Target, ribosome-binding factor A from Actinomycetota: MMARHSQRHNKPARRFDRSDRLNELLTRILAEEIELIDDERLTLATITGVSTDRDLTKAKVYVTGMSDDDSLLEAFVGNRQRFQHAIGNQSRLRRVPQLNFIIDETGRSAERIEKILRDLEIPSNE

Starting binder, a 113-residue nanobody (VHH): QVQLQESGGGLVQPGGSLRLSCAASGTDFRTARMGWYRQAPGKERELVASILGSSRTTYAESVEGRFTISRDNVKNTLYLQMNSLKPEDTAMYYCRDLSWDSWGQGTQVTVSS

The predicted pose of the binder on its target:
Amino acid sequence: MMARHSQRHNKPARRFDRSDRLNELLTRILAEEIELIDDERLTLATITGVSTDRDLTKAKVYVTGMSDDDSLLEAFVGNRQRFQHAIGNQSRLRRVPQLNFIIDETGRSAERIEKILRDLEIPSNE
Amino acid sequence: QVQLQESGGGLVQPGGSLRLSCAASGTDFRTARMGWYRQAPGKERELVASILGSSRTTYAESVEGRFTISRDNVKNTLYLQMNSLKPEDTAMYYCRDLSWDSWGQGTQVTVSS
């Protein structure tokens, strides 16, 4: 909690709540900005999580989408400044964290299995 | 600040082998998507192979079956094992951290009879 909000308040419990709220806010800001970017590599791209470090200098941004890993990362990394600008305009952070884009592996394995089954025209269970 | 340093290039005869190494620092190596790229004279830089984790890999069609990308997360080192080398593999090879868009200075591989 920065001094602006804590002039009358004690600090420790609000610090945990603020961390969770910040990660949720960053997730919304980034997700909305994706929809404004005209880039085919970002088709169905999704922010699946944000984890900001304790000193707020870096944030891990977990991503998934329909493009292969390399194309997806190229698109996010190529737009890093745009994403950081969006955070700066829509948050009260004194300093925008540097974004580290990370492929979310948990969902892509399931999607690849489903695509393989469709491409082979194998009947799927209900 | 991400720093990448390649080594292991050299002159080799067709059919030979080389192993490239890339020492990485200043990155969250375990979570980074790492890759090898190459650039032959007069050509654009192209992806050779990339890896996330121990087995999530992508290879260019021209090298699949001959090249193997791997990583050592204890040493923060990326490897490219290049077997059955062809003159067409002659290029400057670059290590890249795709998450930070950081590049090494490159190591030359020359395949010549």
């Amino acid at each position: 909690m920065m001094a602006r909000h804590s002039q009358r308040h004690n600090k420790p419990a609000r610090r945990f709540d603020r961390s969770d709220r910040l990660n949720e806010l960053l997730t919304r800001i980034l997700a909305e900005e994706i929809e404004l970017i005209d880039d085919e590599r970002l088709t169905l791209a999704t922010i699946t999580g944000v984890s900001t470090d304790r000193d707020l200098t870096k944030a891990k941004v977990y991503v998934t989408g329909m493009s292969d890993d390399d194309s997806l990362l190229e698109a996010f990394v190529g737009n890093r400044q745009r994403f950081q600008h969006a955070i700066g305009n829509q948050s009260r952070l004194r300093r925008v964290p540097q974004l580290n884009f990370i492929i979310d592996e948990t969902g892509r394995s399931a999607e690849r299995i489903e695509k393989i089954l469709r491409d082979l025209e194998i009947p799927s269970n209900e | 600040q991400v720093q990448l340093q390649e080594s292991g290039g050299g002159l080799v005869q067709p059919g030979g082998s080389l192993r490239l190494s890339c020492a990485a620092s200043g990155t969250d190596f375990r979570t980074a998507r790492m890759g090898w790229y190459r650039q032959a004279p007069g050509k654009e830089r192209e992806l050779v192979a990339s890896i996330l984790g121990s087995s999530r890999t992508t290879y260019a069609e021209s090298v699949e079956g001959r090249f193997t990308i791997s990583r050592d997360n204890v040493k923060n080192t990326l490897y490219l094992q290049m077997n059955s080398l062809k003159p067409e593999d002659t290029a400057m090879y670059y290590c890249r951290d795709l998450s930070w868009d950081s590049w090494g200075q490159g190591t030359q591989v020359t395949v010549s009879s």

The target site spans helices and strands. The helices supply acidic D69, D70, E74 and E105, nonpolar L73 and V77, and basic R80 and R108. The strands supply K58, K60, Y62 and the run from Q98 to I103. Numbering is sequential along each chain and follows no antibody scheme. All structures and binding effects here are computed, not measured. The starting nanobody, which has no reliably predicted pose, serves as the first running best.

Step 1. With R33→P + S50→D in place, the target is predicted to be engaged worse than by the running best. The pair removes a positive charge from CDR1 and adds a negative one to CDR2. Neither design has a dependable pose, so contacts cannot explain the difference. The starting sequence stays.

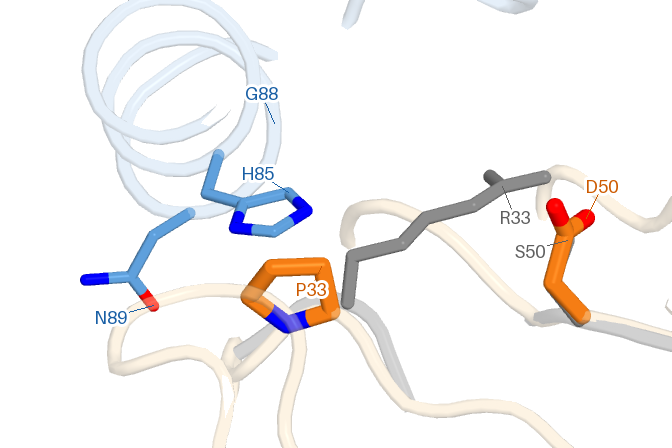
R33→P + S50→D near target H85, G88 and N89, with the old binder laid onto the new pose, old side chains gray, new ones orange and target residues blue. Each close-up shows one of several predicted models, with close polar atoms joined by dashes; some don't hold up in repeat predictions, and the text doesn't count them.

Step 2. In the T31→I variant, predicted binding is far stronger than in the running best. A well-defined pose appears, with I31 of CDR1 resting against target K60 and I102. Isoleucine keeps threonine's branching but is larger and lacks the hydroxyl, which probably suits a patch formed by another isoleucine and the hydrocarbon stem of a lysine. This becomes the running best.

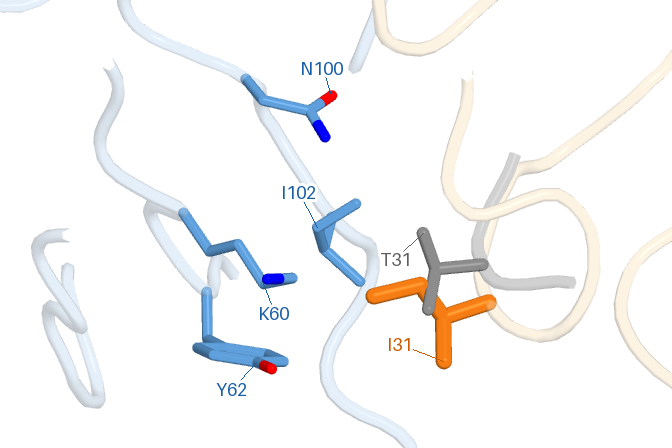
T31→I beside target K60, Y62, N100 and I102.

Step 3. Taken as a set, R96→Y + W100→A + D101→I appears to strongly disfavor binding in the model. Before the change, CDR3 meets the target broadly: R96 forms a salt bridge with target E74, D101 lies against target V77, and W100 covers target K58, Q98, L99 and N100. The variant loses a charge pair and a large ring together and has no settled pose. The effects cannot be separated, and the set is dropped.

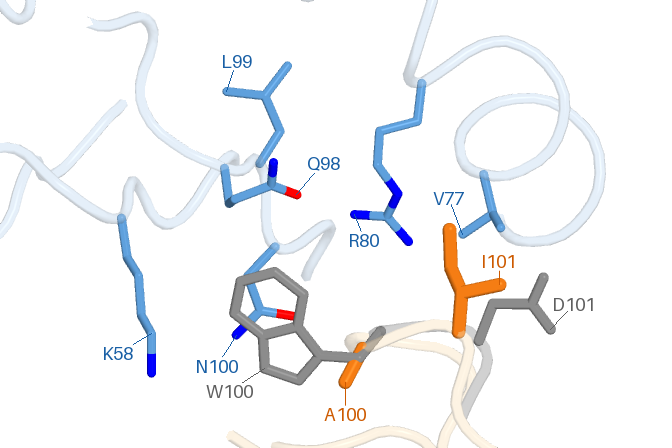
W100→A + D101→I laid onto the earlier pose, with target K58, V77, R80 and Q98 to N100.

Step 4. The modeling suggests that I31→R + L98→I greatly loosens binding versus the running best. Binder I31 had met target K60 and I102, and L98 in CDR3 had leaned on target D70. The variant cannot be placed reliably. Arginine beside target K60 may be repelled, though the reshaped side chain at 98 could also contribute. Neither is kept.

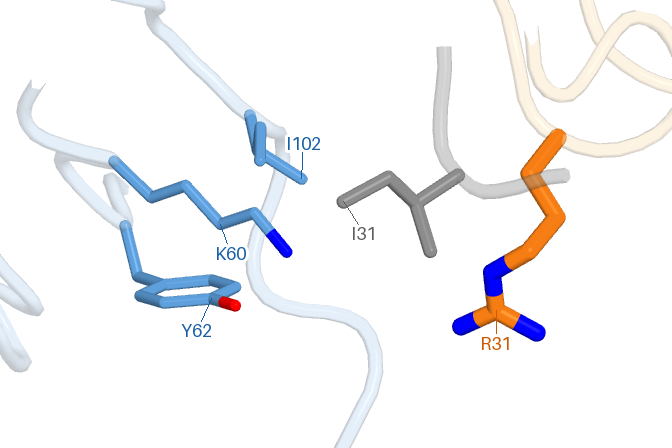
I31→R with target K60, Y62 and I102.

Step 5. Computed binding places S50→F far below the running best. The small CDR2 serine hydrogen-bonds to target D70, whereas the phenylalanine variant has no clear pose. The ring cannot donate that bond and probably crowds the carboxylate. S50 stays.

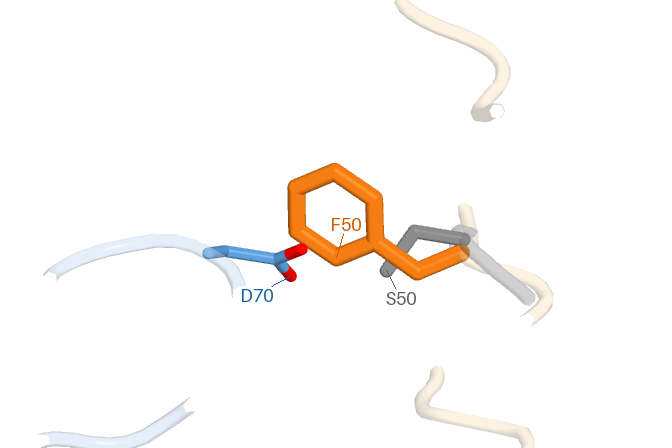
S50→F laid onto the earlier pose, beside target D70.

Step 6. When G26→S + S54→E is modeled, the complex is stabilized. G26 in CDR1 only grazes target K58, and the serine that replaces it has no lasting contact. Position 54 in CDR2 has none before or after. The contacts do not explain the gain, and both substitutions pass into the running best.

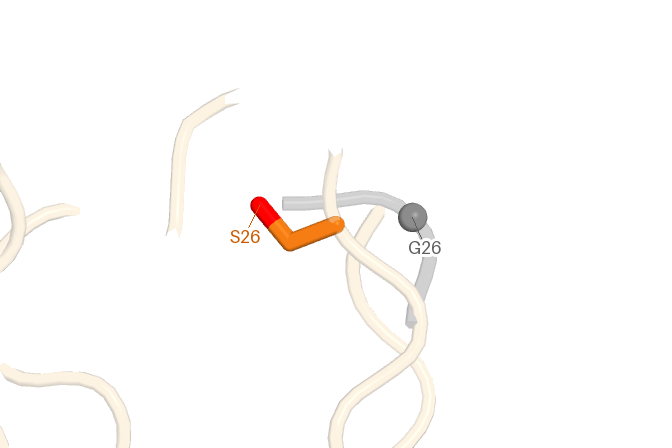
G26→S, with no target residue near enough to be drawn.

Step 7. With R96→K + D101→G in place, the target is predicted to be engaged far worse than by the running best. K96 keeps the positive charge, but in this variant it does not take over arginine's salt bridge to target E74. G101 only brushes target V77, where the aspartate had rested. Either CDR3 loss could matter, and the pair is discarded.

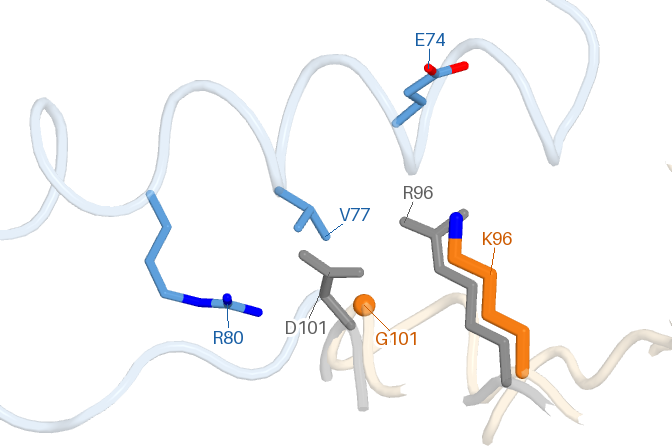
R96→K + D101→G with target E74, V77 and R80.

Step 8. In the T57→I + R96→K variant, computed binding is far weaker than in the running best. Position 57 in CDR2 holds no stable contact with either side chain. Position 96 again loses target E74, and a new hydrogen bond from binder D28 to target N100 does not compensate. The broken salt bridge, shared with step 7, is the likeliest cause. The running best is unchanged.

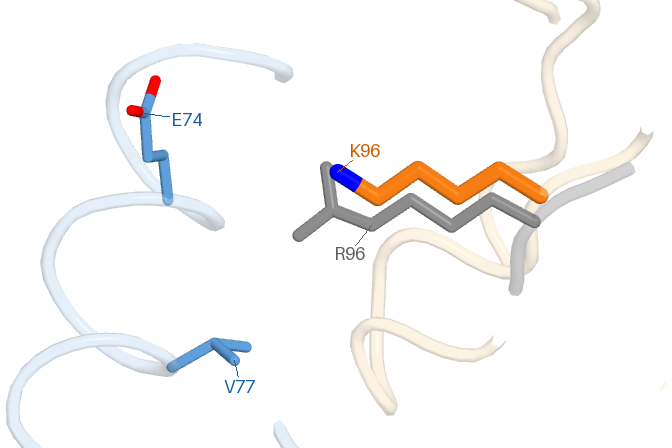
R96→K near target E74 and V77.

Step 9. Taken together, R96→K + L98→G + D101→G appears to favor binding in the model. Here K96 does form the salt bridge with target E74. G98 lightly touches target L73 and V77, G101 skims target V77 and R80, and binder R33 settles against target D70, where L98 had leaned.

Only L98→G separates this variant from step 7, so it accounts for the turnaround in this background. Removing the leucine may give CDR3 the room or flexibility to bring lysine to its partner. All three substitutions are carried forward.

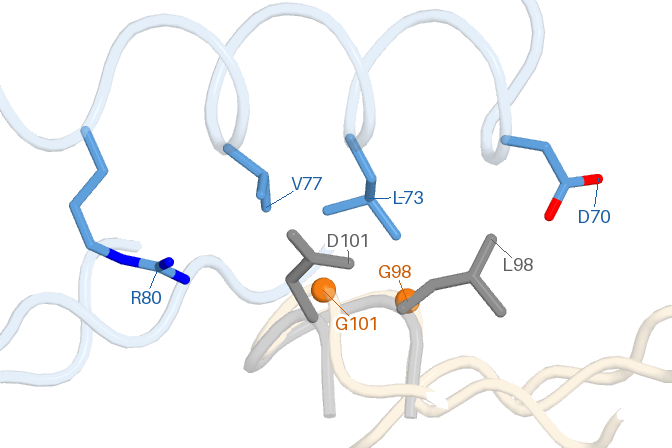
L98→G + D101→G with target D70, L73, V77 and R80.

Step 10. The modeling suggests that R33→L + W100→F sharply loosens binding versus the running best. Binder R33 had lain along target D69, D70 and L73, forming salt bridges with both aspartates, while W100 had covered the strand surface. With that charge gone and the ring smaller, no dependable pose remains. This step cannot apportion the loss, and both are dropped.

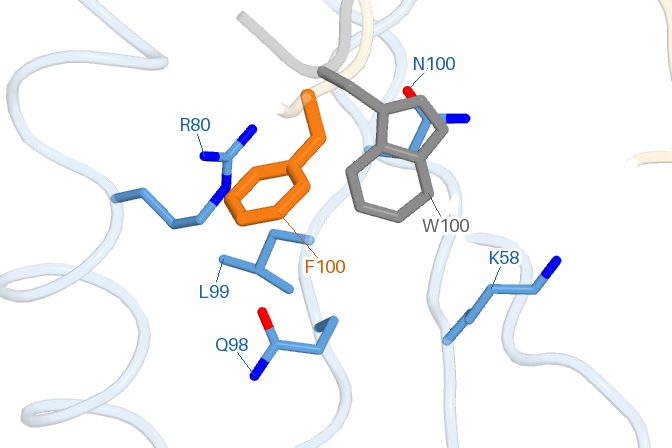
W100→F laid onto the earlier pose, with target K58, R80 and Q98 to N100.

Step 11. Prediction places I31→T + K96→R + G98→I far below the running best. T31 retains only a glancing contact with target I102. R96 preserves the bridge to target E74, I98 presses on target L73, and binder L47 reaches target D70. However, binder D28 loses its salt bridge to target K60, and binder S99 loses its backbone pairing with target F101. The binder seems to shift on the strands, with no single substitution identifiable as the cause. None is kept.

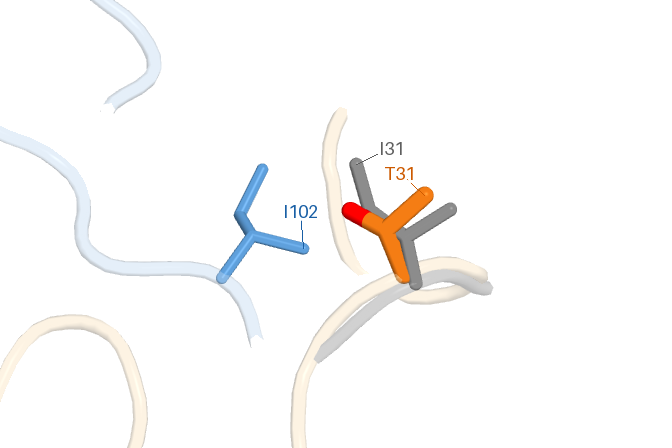
I31→T beside target I102, with the old binder laid onto the new pose.

Step 12. When R33→L is modeled alone, the complex is destabilized. Leucine still fits against target D69, D70 and L73, and binder L47 gains contact with target D70, but both salt bridges from position 33 vanish. Nonpolar contact apparently cannot replace charge on this acidic patch. R33 stays.

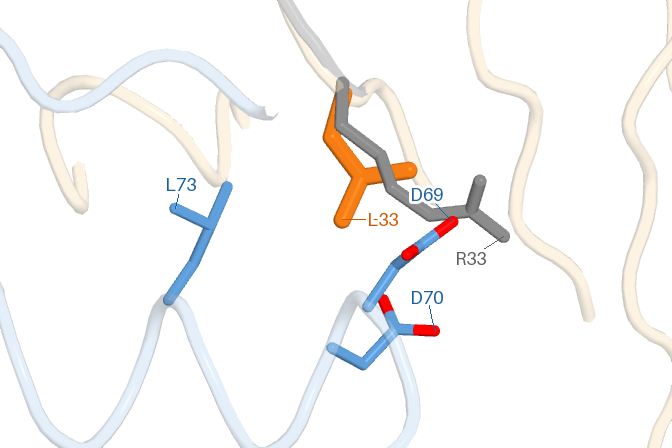
R33→L with target D69, D70 and L73.

Step 13. Taken on its own, W100→F is predicted to strongly disfavor binding. The tryptophan spreads across target K58, Q98, L99 and N100, and its backbone hydrogen-bonds to target R80. With phenylalanine the pose becomes uncertain, suggesting that this surface needs the breadth of the double ring. This substitution could by itself explain the lost pose in step 10. W100 stays.

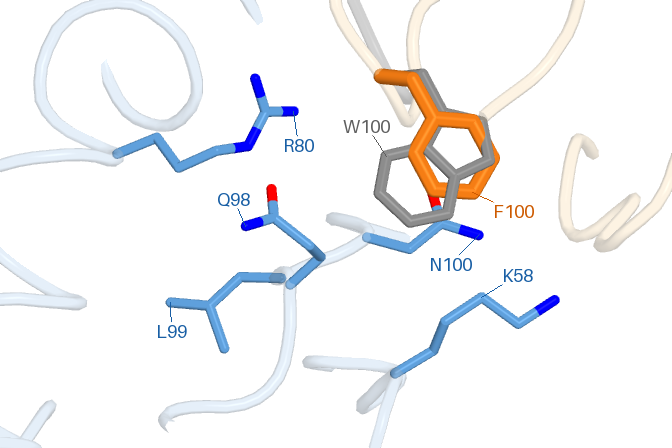
W100→F superimposed on the earlier pose, among target K58, R80, Q98, L99 and N100.

Step 14. In the R33→K variant, predicted binding is weaker than in the running best. Lysine touches target D69 and L73 but forms a salt bridge only with D70. Binder S50 also loses its hydrogen bond to target D70, and binder R56 switches its bridge from target D69 to E105. Arginine's broad guanidinium group may organize this network in a way that charge alone does not. The substitution is dropped.

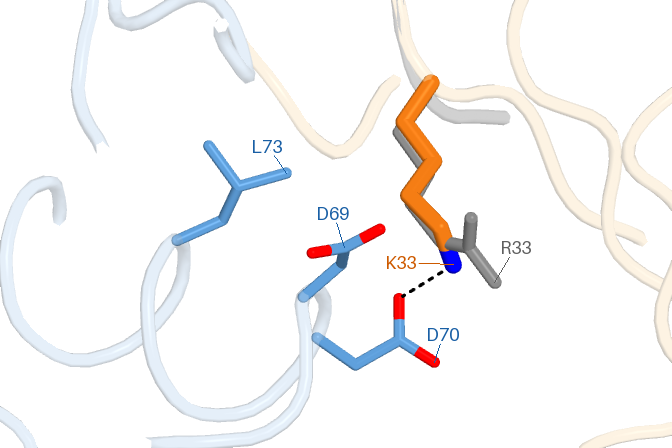
R33→K with target D69, D70 and L73.

Step 15. Taken as a group, L52→G + T58→N + S99→T appears to disfavor binding in the model. In CDR2, L52 had nestled against target I103 and E105, whereas glycine just reaches E105. Position 58 stays in marginal contact with target D70. In CDR3, T99 keeps the hydrogen bonds to the backbone of target F101 and adds contact with target N100 and F101.

Binder E54 and R56 both pick up target E105, while R33 no longer lies snugly against target D70. Losing the leucine is a plausible cause, though it is not tested alone. The running best stands.

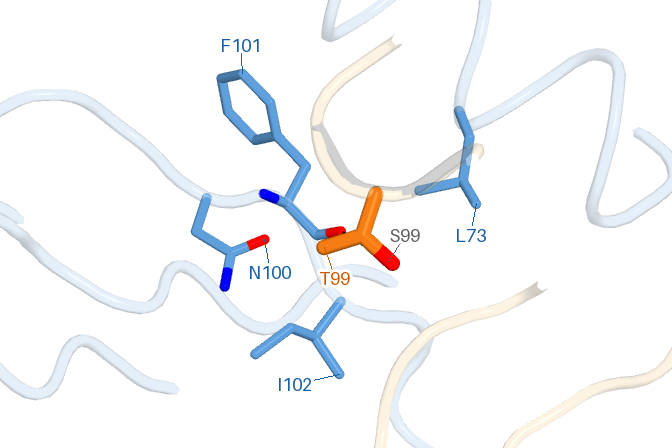
S99→T with target L73, N100, F101 and I102.

Step 16. The modeling suggests that R56→Y + K96→Y greatly loosens binding versus the running best. R56 in CDR2 had paired with target D69 while lying against the like-charged target R108, and K96 had paired with target E74. The variant has no reliable pose. Any relief of repulsion is probably outweighed by giving up both salt bridges. Neither tyrosine is kept.

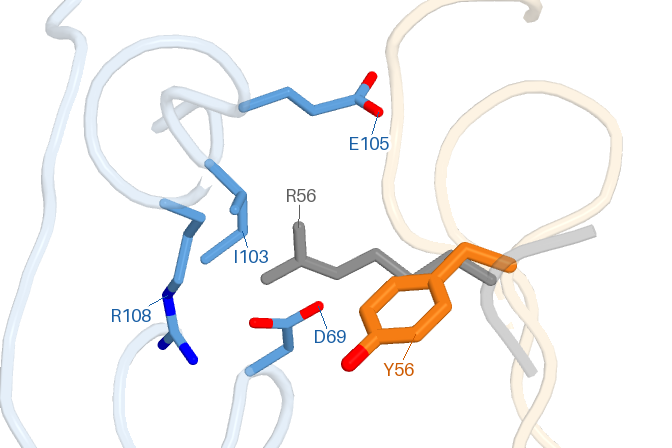
R56→Y laid onto the earlier pose, with target D69, I103, E105 and R108.

Step 17. Computed binding places R33→N far below the running best. Arginine's contacts with target D69, D70 and L73 give way to an undefined pose. Asparagine offers neither lysine's charge nor leucine's nonpolar surface, which may explain why it fares worse than either. R33 is retained.

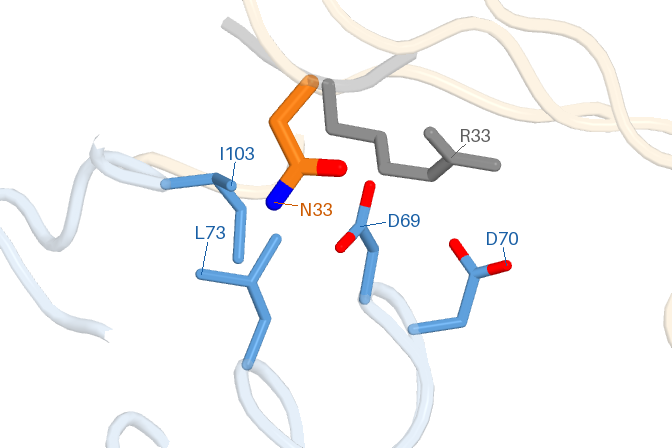
R33→N laid onto the earlier pose, with target D69, D70, L73 and I103.

Step 18. When R33→H + G98→V is modeled, the complex is strongly destabilized. H33 touches target D69 and L73, but a hydrogen bond to target D70 replaces the salt bridges. V98 sits against target L73, and binder S99 loses its backbone pairing with target F101. That pairing also breaks with I98 in step 11, hinting that a β-branched residue here displaces the loop, although neither step isolates the effect. Both substitutions are dropped.

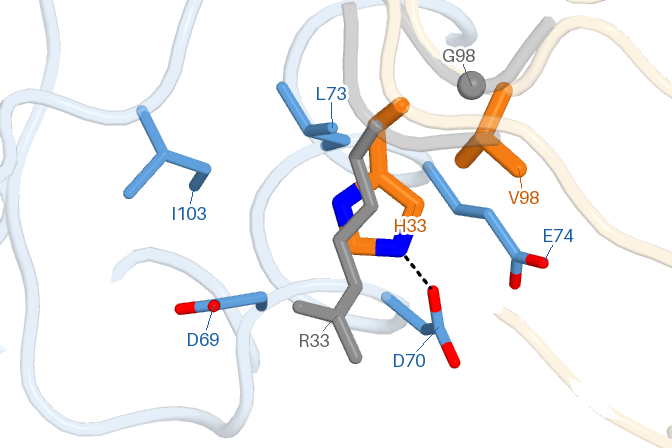
R33→H + G98→V with target D69, D70, L73, E74 and I103.

The best design overall comes from step 9 and carries G26→S + T31→I + S54→E + R96→K + L98→G + D101→G. It has a confidently modeled interface and is predicted to bind far better than the start.

Final sequence: QVQLQESGGGLVQPGGSLRLSCAASSTDFRIARMGWYRQAPGKERELVASILGESRTTYAESVEGRFTISRDNVKNTLYLQMNSLKPEDTAMYYCKDGSWGSWGQGTQVTVSS

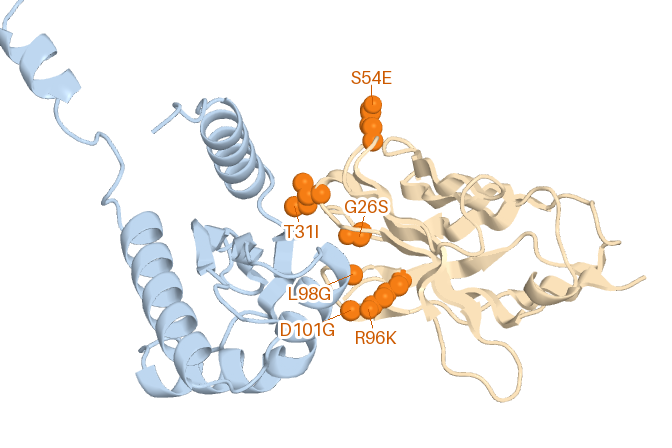
The whole final complex, with the target pale blue, the binder pale orange and side chains that differ from the start as orange spheres.

On the target's strands, the predictions favor nonpolar bulk: isoleucine at binder position 31 against target K60 and I102, tryptophan at 100 over target K58 and Q98 to N100, and probably leucine at 52 beside target I103. Binder D28 adds a salt bridge to target K60, and S99 pairs with the backbone of target F101.

On the acidic helix, they favor positive charge: arginine at binder position 33 for target D69 and D70, arginine at 56 for target D69, and a basic residue at 96 that actually reaches target E74. Lysine makes that bridge only in variants with glycine at 98. A small hydrogen-bond donor at 50 complements target D70.

The predictions argue against replacing R33, even with lysine, against shrinking W100, and against a bulky ring at 50. Less directly, they argue against threonine or arginine at 31 and β-branched residues at 98. CDR3 substitutions are best judged in combination, since the same pair can lower predicted binding in one loop and belong to an improvement in another.